The starting design is a nanobody that sits against a helix of its target, the large ribosomal subunit protein bL12 C-terminal domain-containing protein from Streptomyces. All structures here are predictions, and effects on binding are computed from them rather than measured.

Target sequence: MEEPDFAVVLTGWAGDSRREVIGVLRAVTGLSAWRSALLLSAAPAPVVEEVPFETAVRAAASLRAAGAGADVVCGWCARTLPPDGRPLSPGPCASRHWSAADCRASRSRGAARQARAPERPSCEG

Starting nanobody: EVKLVESGGGLVQPGGSLRLSCAASGRSFRSYFFGWYRQTPGKQRDLVAGIDTYGDAFYGDSVKGRFTISRDNTKNTVYLQMNSLKPEDTAVYYCAAVRLIVGTMEFQYYWGQGTQVTVSS

Structure prediction before any mutation:
């Protein structure tokens, strides 16, 4: 079943949280501490690309908890998810494979809907 | 846009010490990360030690505790103090200035010419 991928954009970091944020970047990117520090120094910058929704939201949450700013961006519609995990407003994006109502960028939790739906959901990027 | 010249290499006995210097010319010394890399014939260049714009240092596992990287922003110079040298440390050592290519996850490297370090076995 097709669904959008997501990106995480590191937007900055607060005060003296740099060491903690580097640690999270290592965990979410797989980069060495050296390369993670380089990436952090260039913020705003993409740090995770083309990942499932849950992976992107978890990565962004980990970065925020360490004192960084992070945005989750839908790969289909290019909209940024609200930081609190609420669905995008106005509603879902579109793609030729999914109705706008089924775009994950429009829903705050990954709870699966029942098997559906005669129309493919859409989430235009 | 930055030019790097390494010096301080040479022949040393196991257990000895050397200090490498990397003189940088050009603008924006303070904005670069600097790394010391080493290469043996037929192998890729490996990071030995790096230092970021905040002065924080990063070390490869095989040199941690033995090597120290530092930078002097007033002299535009980066140093690598190498203590307790082993034959395995024999390599050409390169200084690199490193910056992220704006808008990407790719890094730009500017390399020096290299300086030979030989630890006699």
């Amino acid at each position: 079943m097709e669904e959008p991928d997501f990106a995480v954009v590191l937007t900055g970091w607060a005060g003296d949280s740099r060491r903690e944020v580097i640690g999270v970047l290592r965990a979410v990117t797989g980069l060495s501490a050296w390369r993670s520090a380089l990436l952090l120094s260039a913020a705003p910058a993409p740090v995770v690309e083309e990942v499932p929704f849950e992976t992107a939201v978890r990565a962004a949450a980990s970065l925020r908890a360490a004192g960084a700013g992070a945005d989750v961006v839908c790969g289909w519609c290019a909209r940024t998810l609200p930081p609190d995990g609420r669905p995008l407003s106005p509603g879902p994006c579109a793609s030729r494979h999914w109705s706008a109502a089924d775009c994950r960028a429009s829903r705050s939790r990954g709870a699966a809907r029942q098997a559906r739906a005669p129309e493919r959901p859409s989430c235009e990027g | 846009e930055v030019k790097l010249v390494e010096s301080g290499g040479g022949l040393v006995q196991p257990g000895g010490s050397l200090r490498l210097s990397c003189a940088a010319s050009g603008r924006s010394f303070r904005s670069y990360f600097f790394g010391w890399y080493r290469q043996t014939p037929g192998k890729q260049r490996d990071l030995v030690a790096g230092i970021d714009t905040y002065g924080d240092a990063f070390y490869g596992d095989s040199v941690k505790g033995r090597f120290t990287i530092s930078r002097d922003n007033t002299k535009n110079t980066v140093y690598l103090q190498m203590n307790s040298l082993k034959p395995e440390d024999t390599a050409v050592y390169y200084c690199a200035a490193v910056r992220l290519i704006v808008g990407t996850m790719e890094f730009q490297y500017y390399w020096g010419q290299g300086t030979q370090v030989t630890v006699s076995s």

Numbering is sequential along each chain, not an antibody scheme. The binder's F33, L47 and F58 gather around target W34, to which framework Y37 makes a hydrogen bond. In CDR2, D52 and D56 form salt bridges with target R18. CDR3 covers target R35, L38 and A42 and extends to the neighbouring strand. Each candidate is made from the best design so far, called the reference, and compared with it.

## Candidate 1: V98A

V98A, in CDR3, is predicted to diminish binding. Alanine still touches target L38, as valine does, but with two fewer methyl groups it probably fills the space beside that leucine less well. Valine stays.

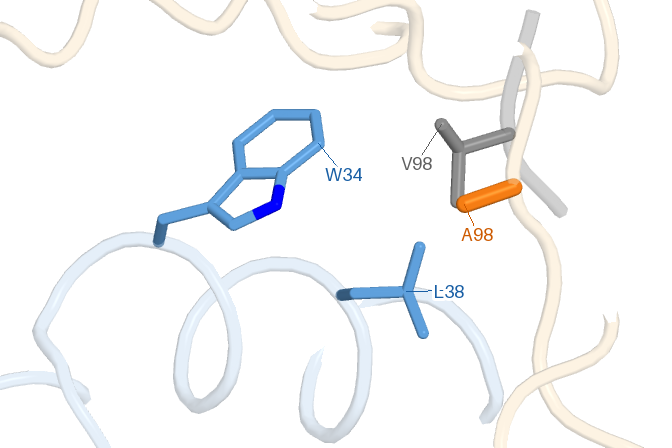
V98A near target W34 and L38, with the old side chain gray, the new one orange and target residues blue. Here and below, any dashes link polar atoms that lie close in one sampled model; a bond that most other predictions lack is treated as absent in the text.

## Candidate 2: F34I

With F34I, in CDR1, the modelled interface improves, and this design becomes the reference. Both side chains only graze the target's W34, so direct contacts do not explain the gain.

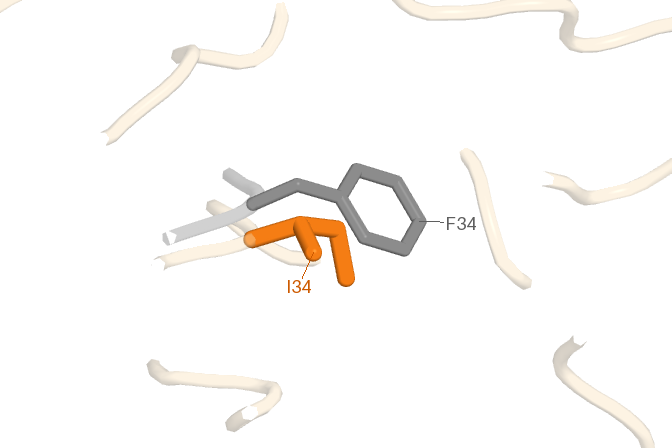
F34I, with no target residue near enough to be drawn.

## Candidate 3: Y109D

Y109D is predicted to be very harmful and is dropped. This CDR3 position trades a hydrogen bond to target R35 for a salt bridge, while binder Y54 moves from target R18 to S41 and other CDR3 contacts shift. Pairing opposite charges apparently cannot make up for the tyrosine's reach and bulk.

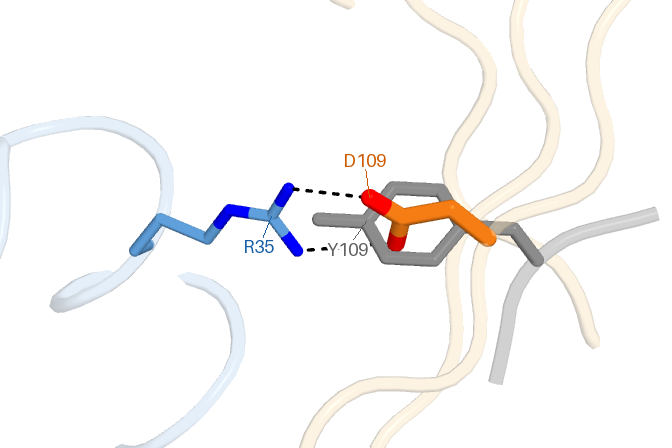
Y109D beside target R35.

## Candidate 4: D52W

The modelled interface deteriorates sharply with D52W, so aspartate is retained. Its salt bridge to target R18 is beyond a neutral tryptophan, and the variant cannot be placed reliably on the target. Lost charge, added bulk or both may be responsible.

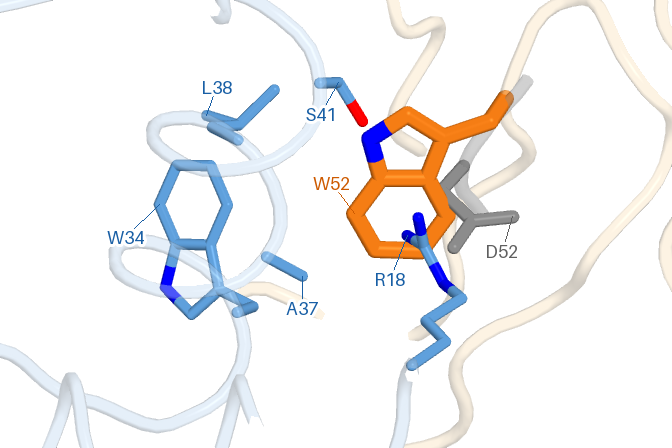
D52W with target R18, W34, A37, L38 and S41.

## Candidate 5: F33L, G50F, D56E

Together, F33L, G50F and D56E are predicted to diminish binding greatly, and none is kept. In the reference, binder F33 lies along the target helix, G50 skims target W34, and D56 pairs with target R18 and R19. The variant has no trustworthy binding geometry, and the blame cannot be divided among its replacements.

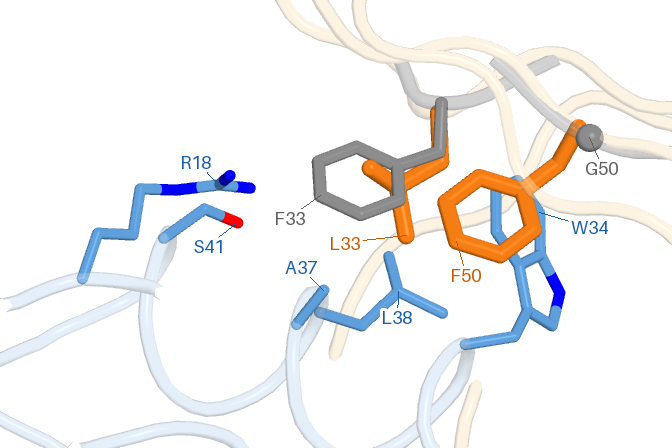
F33L and G50F, laid onto the reference pose, near target R18, W34, A37, L38 and S41.

## Candidate 6: F33G, F58Y, M105G

The combination of F33G, F58Y and M105G is predicted to boost binding, and all three enter the reference. The glycines give up packing, at position 33 against the target helix and at 105 against target P46 and V47. Binder Y58 keeps the phenylalanine's contacts with target A33, W34 and A37.

Elsewhere, binder D52 now meets target A37, T53 hydrogen-bonds to target S41, and V98 reaches target W34. Removing the ring at 33 may let these neighbours settle closer, although this candidate does not isolate any one replacement.

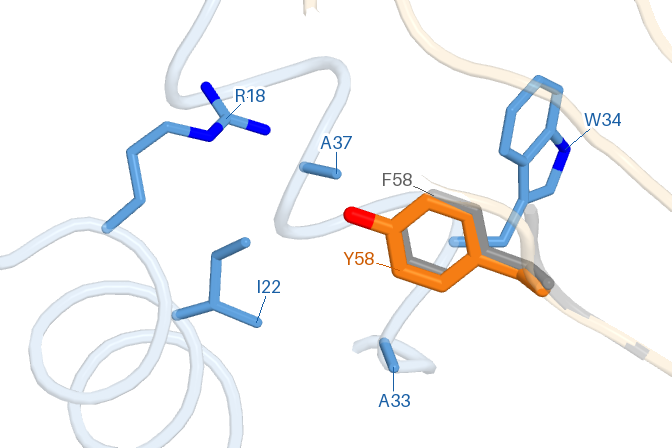
F58Y among target R18, I22, A33, W34 and A37.

## Candidate 7: G50V, Y58L, F107W

With G50V, Y58L and F107W, the modelled interface deteriorates severely, and the reference stands. Binder V50 gains packing against target W34, but framework L47 loses it. Binder L58 gives up nearly all the tyrosine's contacts, and W107 no longer reaches target L31. One new contact seems a poor exchange for the existing fit.

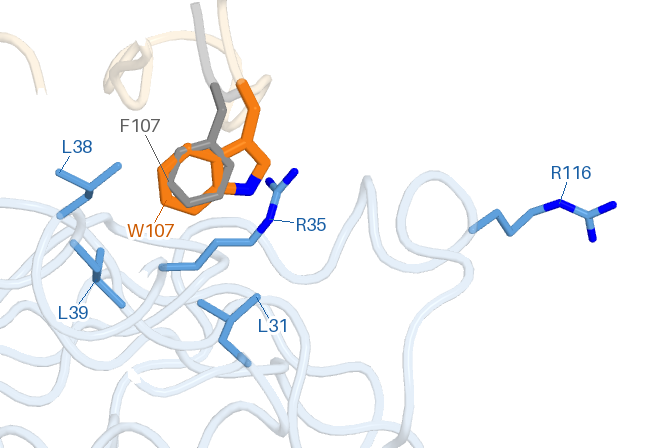
F107W with target L31, R35, L38 and L39.

## Candidate 8: D56M, V102G, F107M

D56M, V102G and F107M are predicted to be harmful as a set and are discarded. Position 56 loses its salt bridge to target R18, 102 its contact with target A45, and 107 its contact with target L31. The hydrogen bond from binder Y109 to target R35 also disappears. New CDR3 contacts with target L38 and V47 apparently do not compensate.

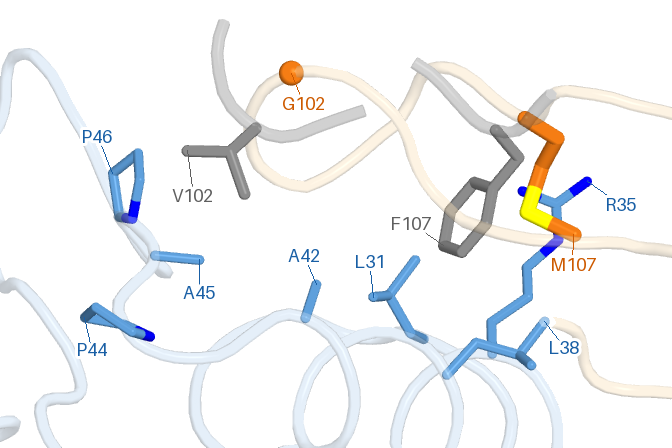
F107M and V102G near target L31, R35, L38, A42 and A45.

## Candidate 9: G33S, I34M, G105M

Combining G33S, I34M and G105M is predicted to diminish binding, so the reference is unchanged. Binder S33 touches target W34, M34 stays peripheral, and M105 stretches along target P46 to E49. However, binder D52, V98 and V102 lose contact with target A37, W34 and A45, respectively. Covering more of the target does not guarantee a better design.

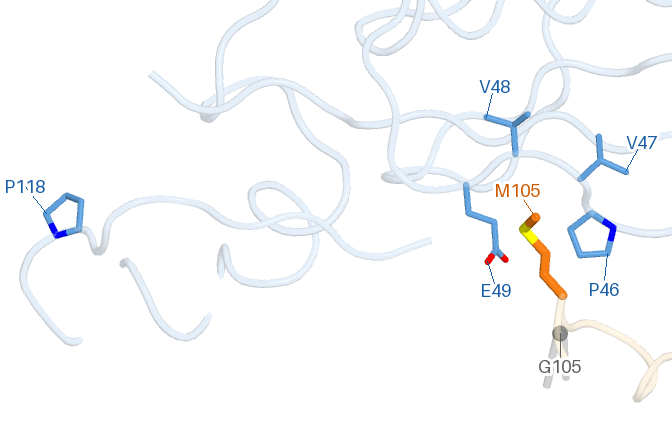
G105M alongside target P46, V47, V48 and E49.

## Candidate 10: I34M

Alone, I34M is predicted to be harmless but offers no gain, so isoleucine stays. Either side chain makes only marginal contact with target W34. This suggests that the previous setback involves G33S, G105M or both.

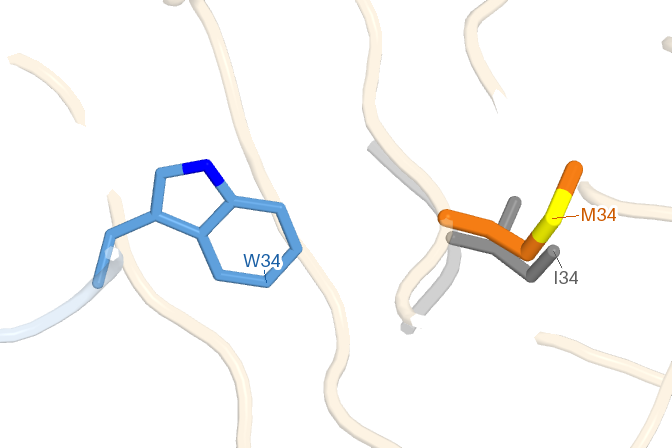
I34M and target W34.

## Candidate 11: I34W

I34W leaves the modelled interface about as good as before and is not adopted. Even this large side chain hardly reaches the target's W34. Binder D52 loses its contact with target A37 at no evident cost, so that contact alone seems dispensable.

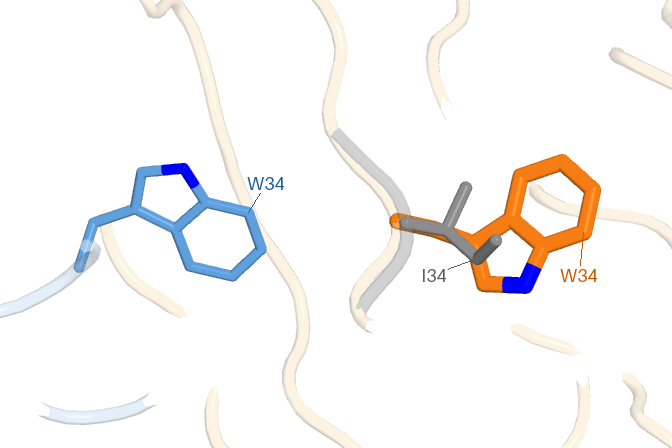
The binder's I34W and the target's W34.

## Candidate 12: G33L

G33L is predicted to diminish binding steeply, and glycine remains. Leucine packs against target W34 and L38, and binder D56 gains a salt bridge to target R19. Yet the contacts that binder D52, T53 and V98 gained in candidate 6 all vanish, including the hydrogen bond to target S41. This single replacement supports the inference that bulk at 33 holds neighbouring residues away from the helix.

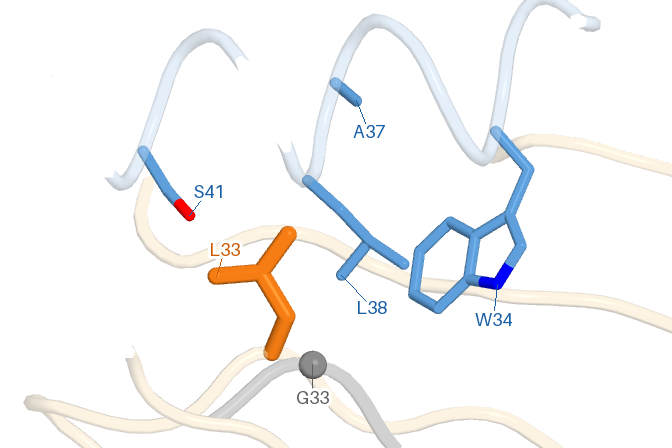
G33L facing target W34, A37, L38 and S41.

## Candidate 13: L100F

L100F, in CDR3, is predicted to be helpful and joins the reference. Phenylalanine preserves the leucine's contacts with target L39 and A42 and adds target A45. The broad ring plausibly suits this nonpolar patch between helix and strand, where small alanines leave room for it.

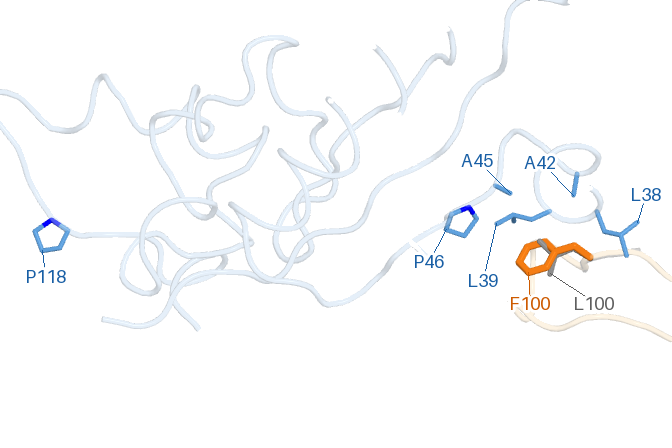
L100F near target L38, L39, A42, A45 and P46.

## Candidate 14: G33W, D52L, F107Y

The modelled interface deteriorates drastically with G33W, D52L and F107Y, which are set aside. They put a large ring beside the target helix, remove a charged partner of target R18, and add a hydroxyl to the ring lying against target L31, R35 and L38. No dependable pose emerges. Candidates 4 and 12 cast suspicion on the first two replacements, while F107Y cannot be judged separately.

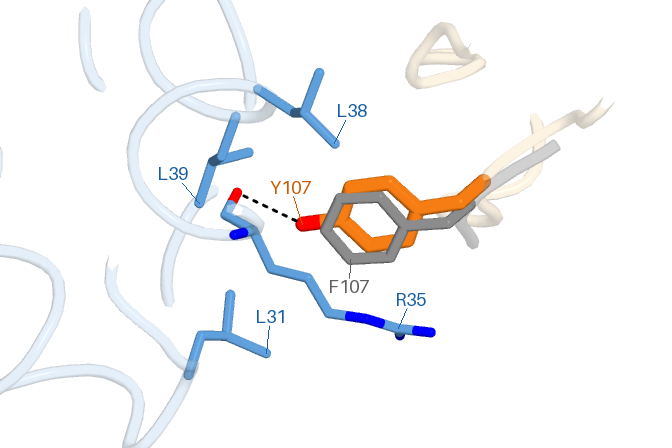
F107Y with target L31, R35, L38 and L39.

## Candidate 15: G33A, G35M, Y54E

As a group, G33A, G35M and Y54E are predicted to be very harmful and are not carried forward. Binder A33 and M35 gain packing against target L38 and W34, respectively. Binder E54 touches target R18 without forming a salt bridge and loses the tyrosine's contact with target W13. Binder Y37 also loses its hydrogen bond and Y58 its contact with target A37, perhaps through crowding around target W34.

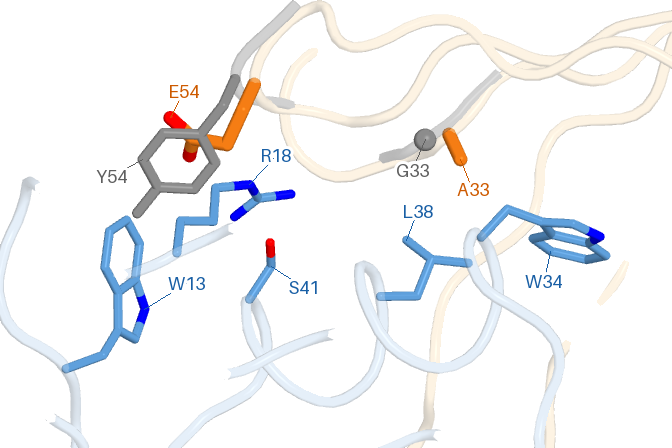
Y54E and G33A with target W13, R18, W34, L38 and S41.

## Candidate 16: G50Q, Y58L, F107W

G50Q, Y58L and F107W together are predicted to diminish binding, and the reference holds. Binder W107 keeps the phenylalanine's partners this time, but L58 loses target A33 and A37. Binder Q50 presses against target W34, while Y37 and L47 lose their hold on it. As in candidate 7, filling position 50 may displace framework contacts, though the accompanying replacements prevent a firm conclusion.

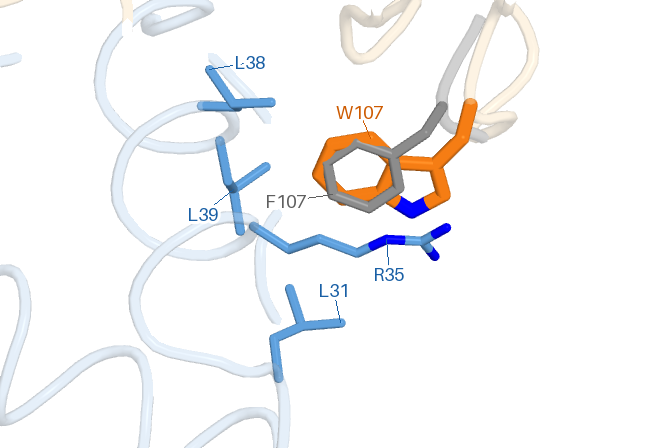
F107W beside target L31, R35, L38 and L39.

## Candidate 17: F100M

With F100M the modelled interface deteriorates, so phenylalanine stays. Methionine still meets target L39 and A42, but both it and binder V102 lack the reference's contact with target A45. Leucine also falls short of that alanine, suggesting that a rigid ring spans the patch better than either aliphatic chain.

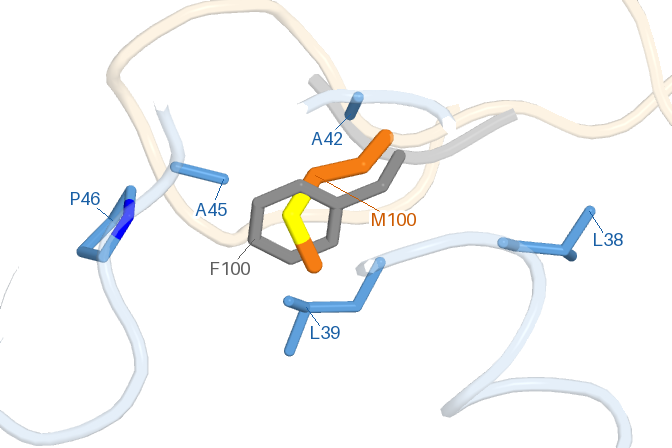
F100M near target L38, L39, A42, A45 and P46.

## The final design and what the target wants

The best design is candidate 13, which carries F33G, F34I, F58Y, L100F and M105G. Its interface is predicted with confidence and is greatly improved over the starting model.

Final nanobody: EVKLVESGGGLVQPGGSLRLSCAASGRSFRSYGIGWYRQTPGKQRDLVAGIDTYGDAYYGDSVKGRFTISRDNTKNTVYLQMNSLKPEDTAVYYCAAVRFIVGTGEFQYYWGQGTQVTVSS

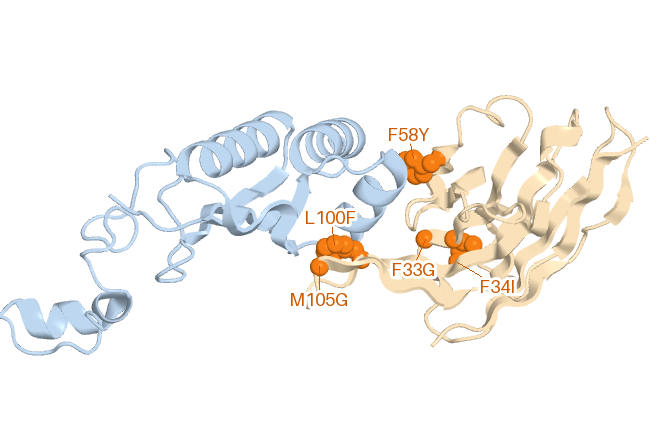
The final complex, with the target pale blue, the binder pale orange and side chains that differ from the start as orange spheres.

The predictions favor a binder that surrounds target W34 with Y37, L47, V98 and an aromatic ring at 58. Target R18 is best met by aspartates at 52 and 56, with Y54 alongside. Binder T53 and Y109 supply hydrogen bonds to target S41 and R35. In CDR3, phenylalanines at 100 and 107 and valines at 98 and 102 cover the nonpolar surface formed by target L31, L38, L39, A42 and A45.

The models also favor leaving room for the helix, with glycine at binder position 33 and, on weaker evidence from combined replacements, at 35 and 50. Binder position 34 accepts isoleucine, methionine or tryptophan about equally, and 105 needs no long side chain. The changes to avoid are adding bulk at 33, removing the acidic partners of target R18, and exchanging Y109 for a short acid. A new contact is a poor guide to predicted binding if neighbouring residues lose theirs.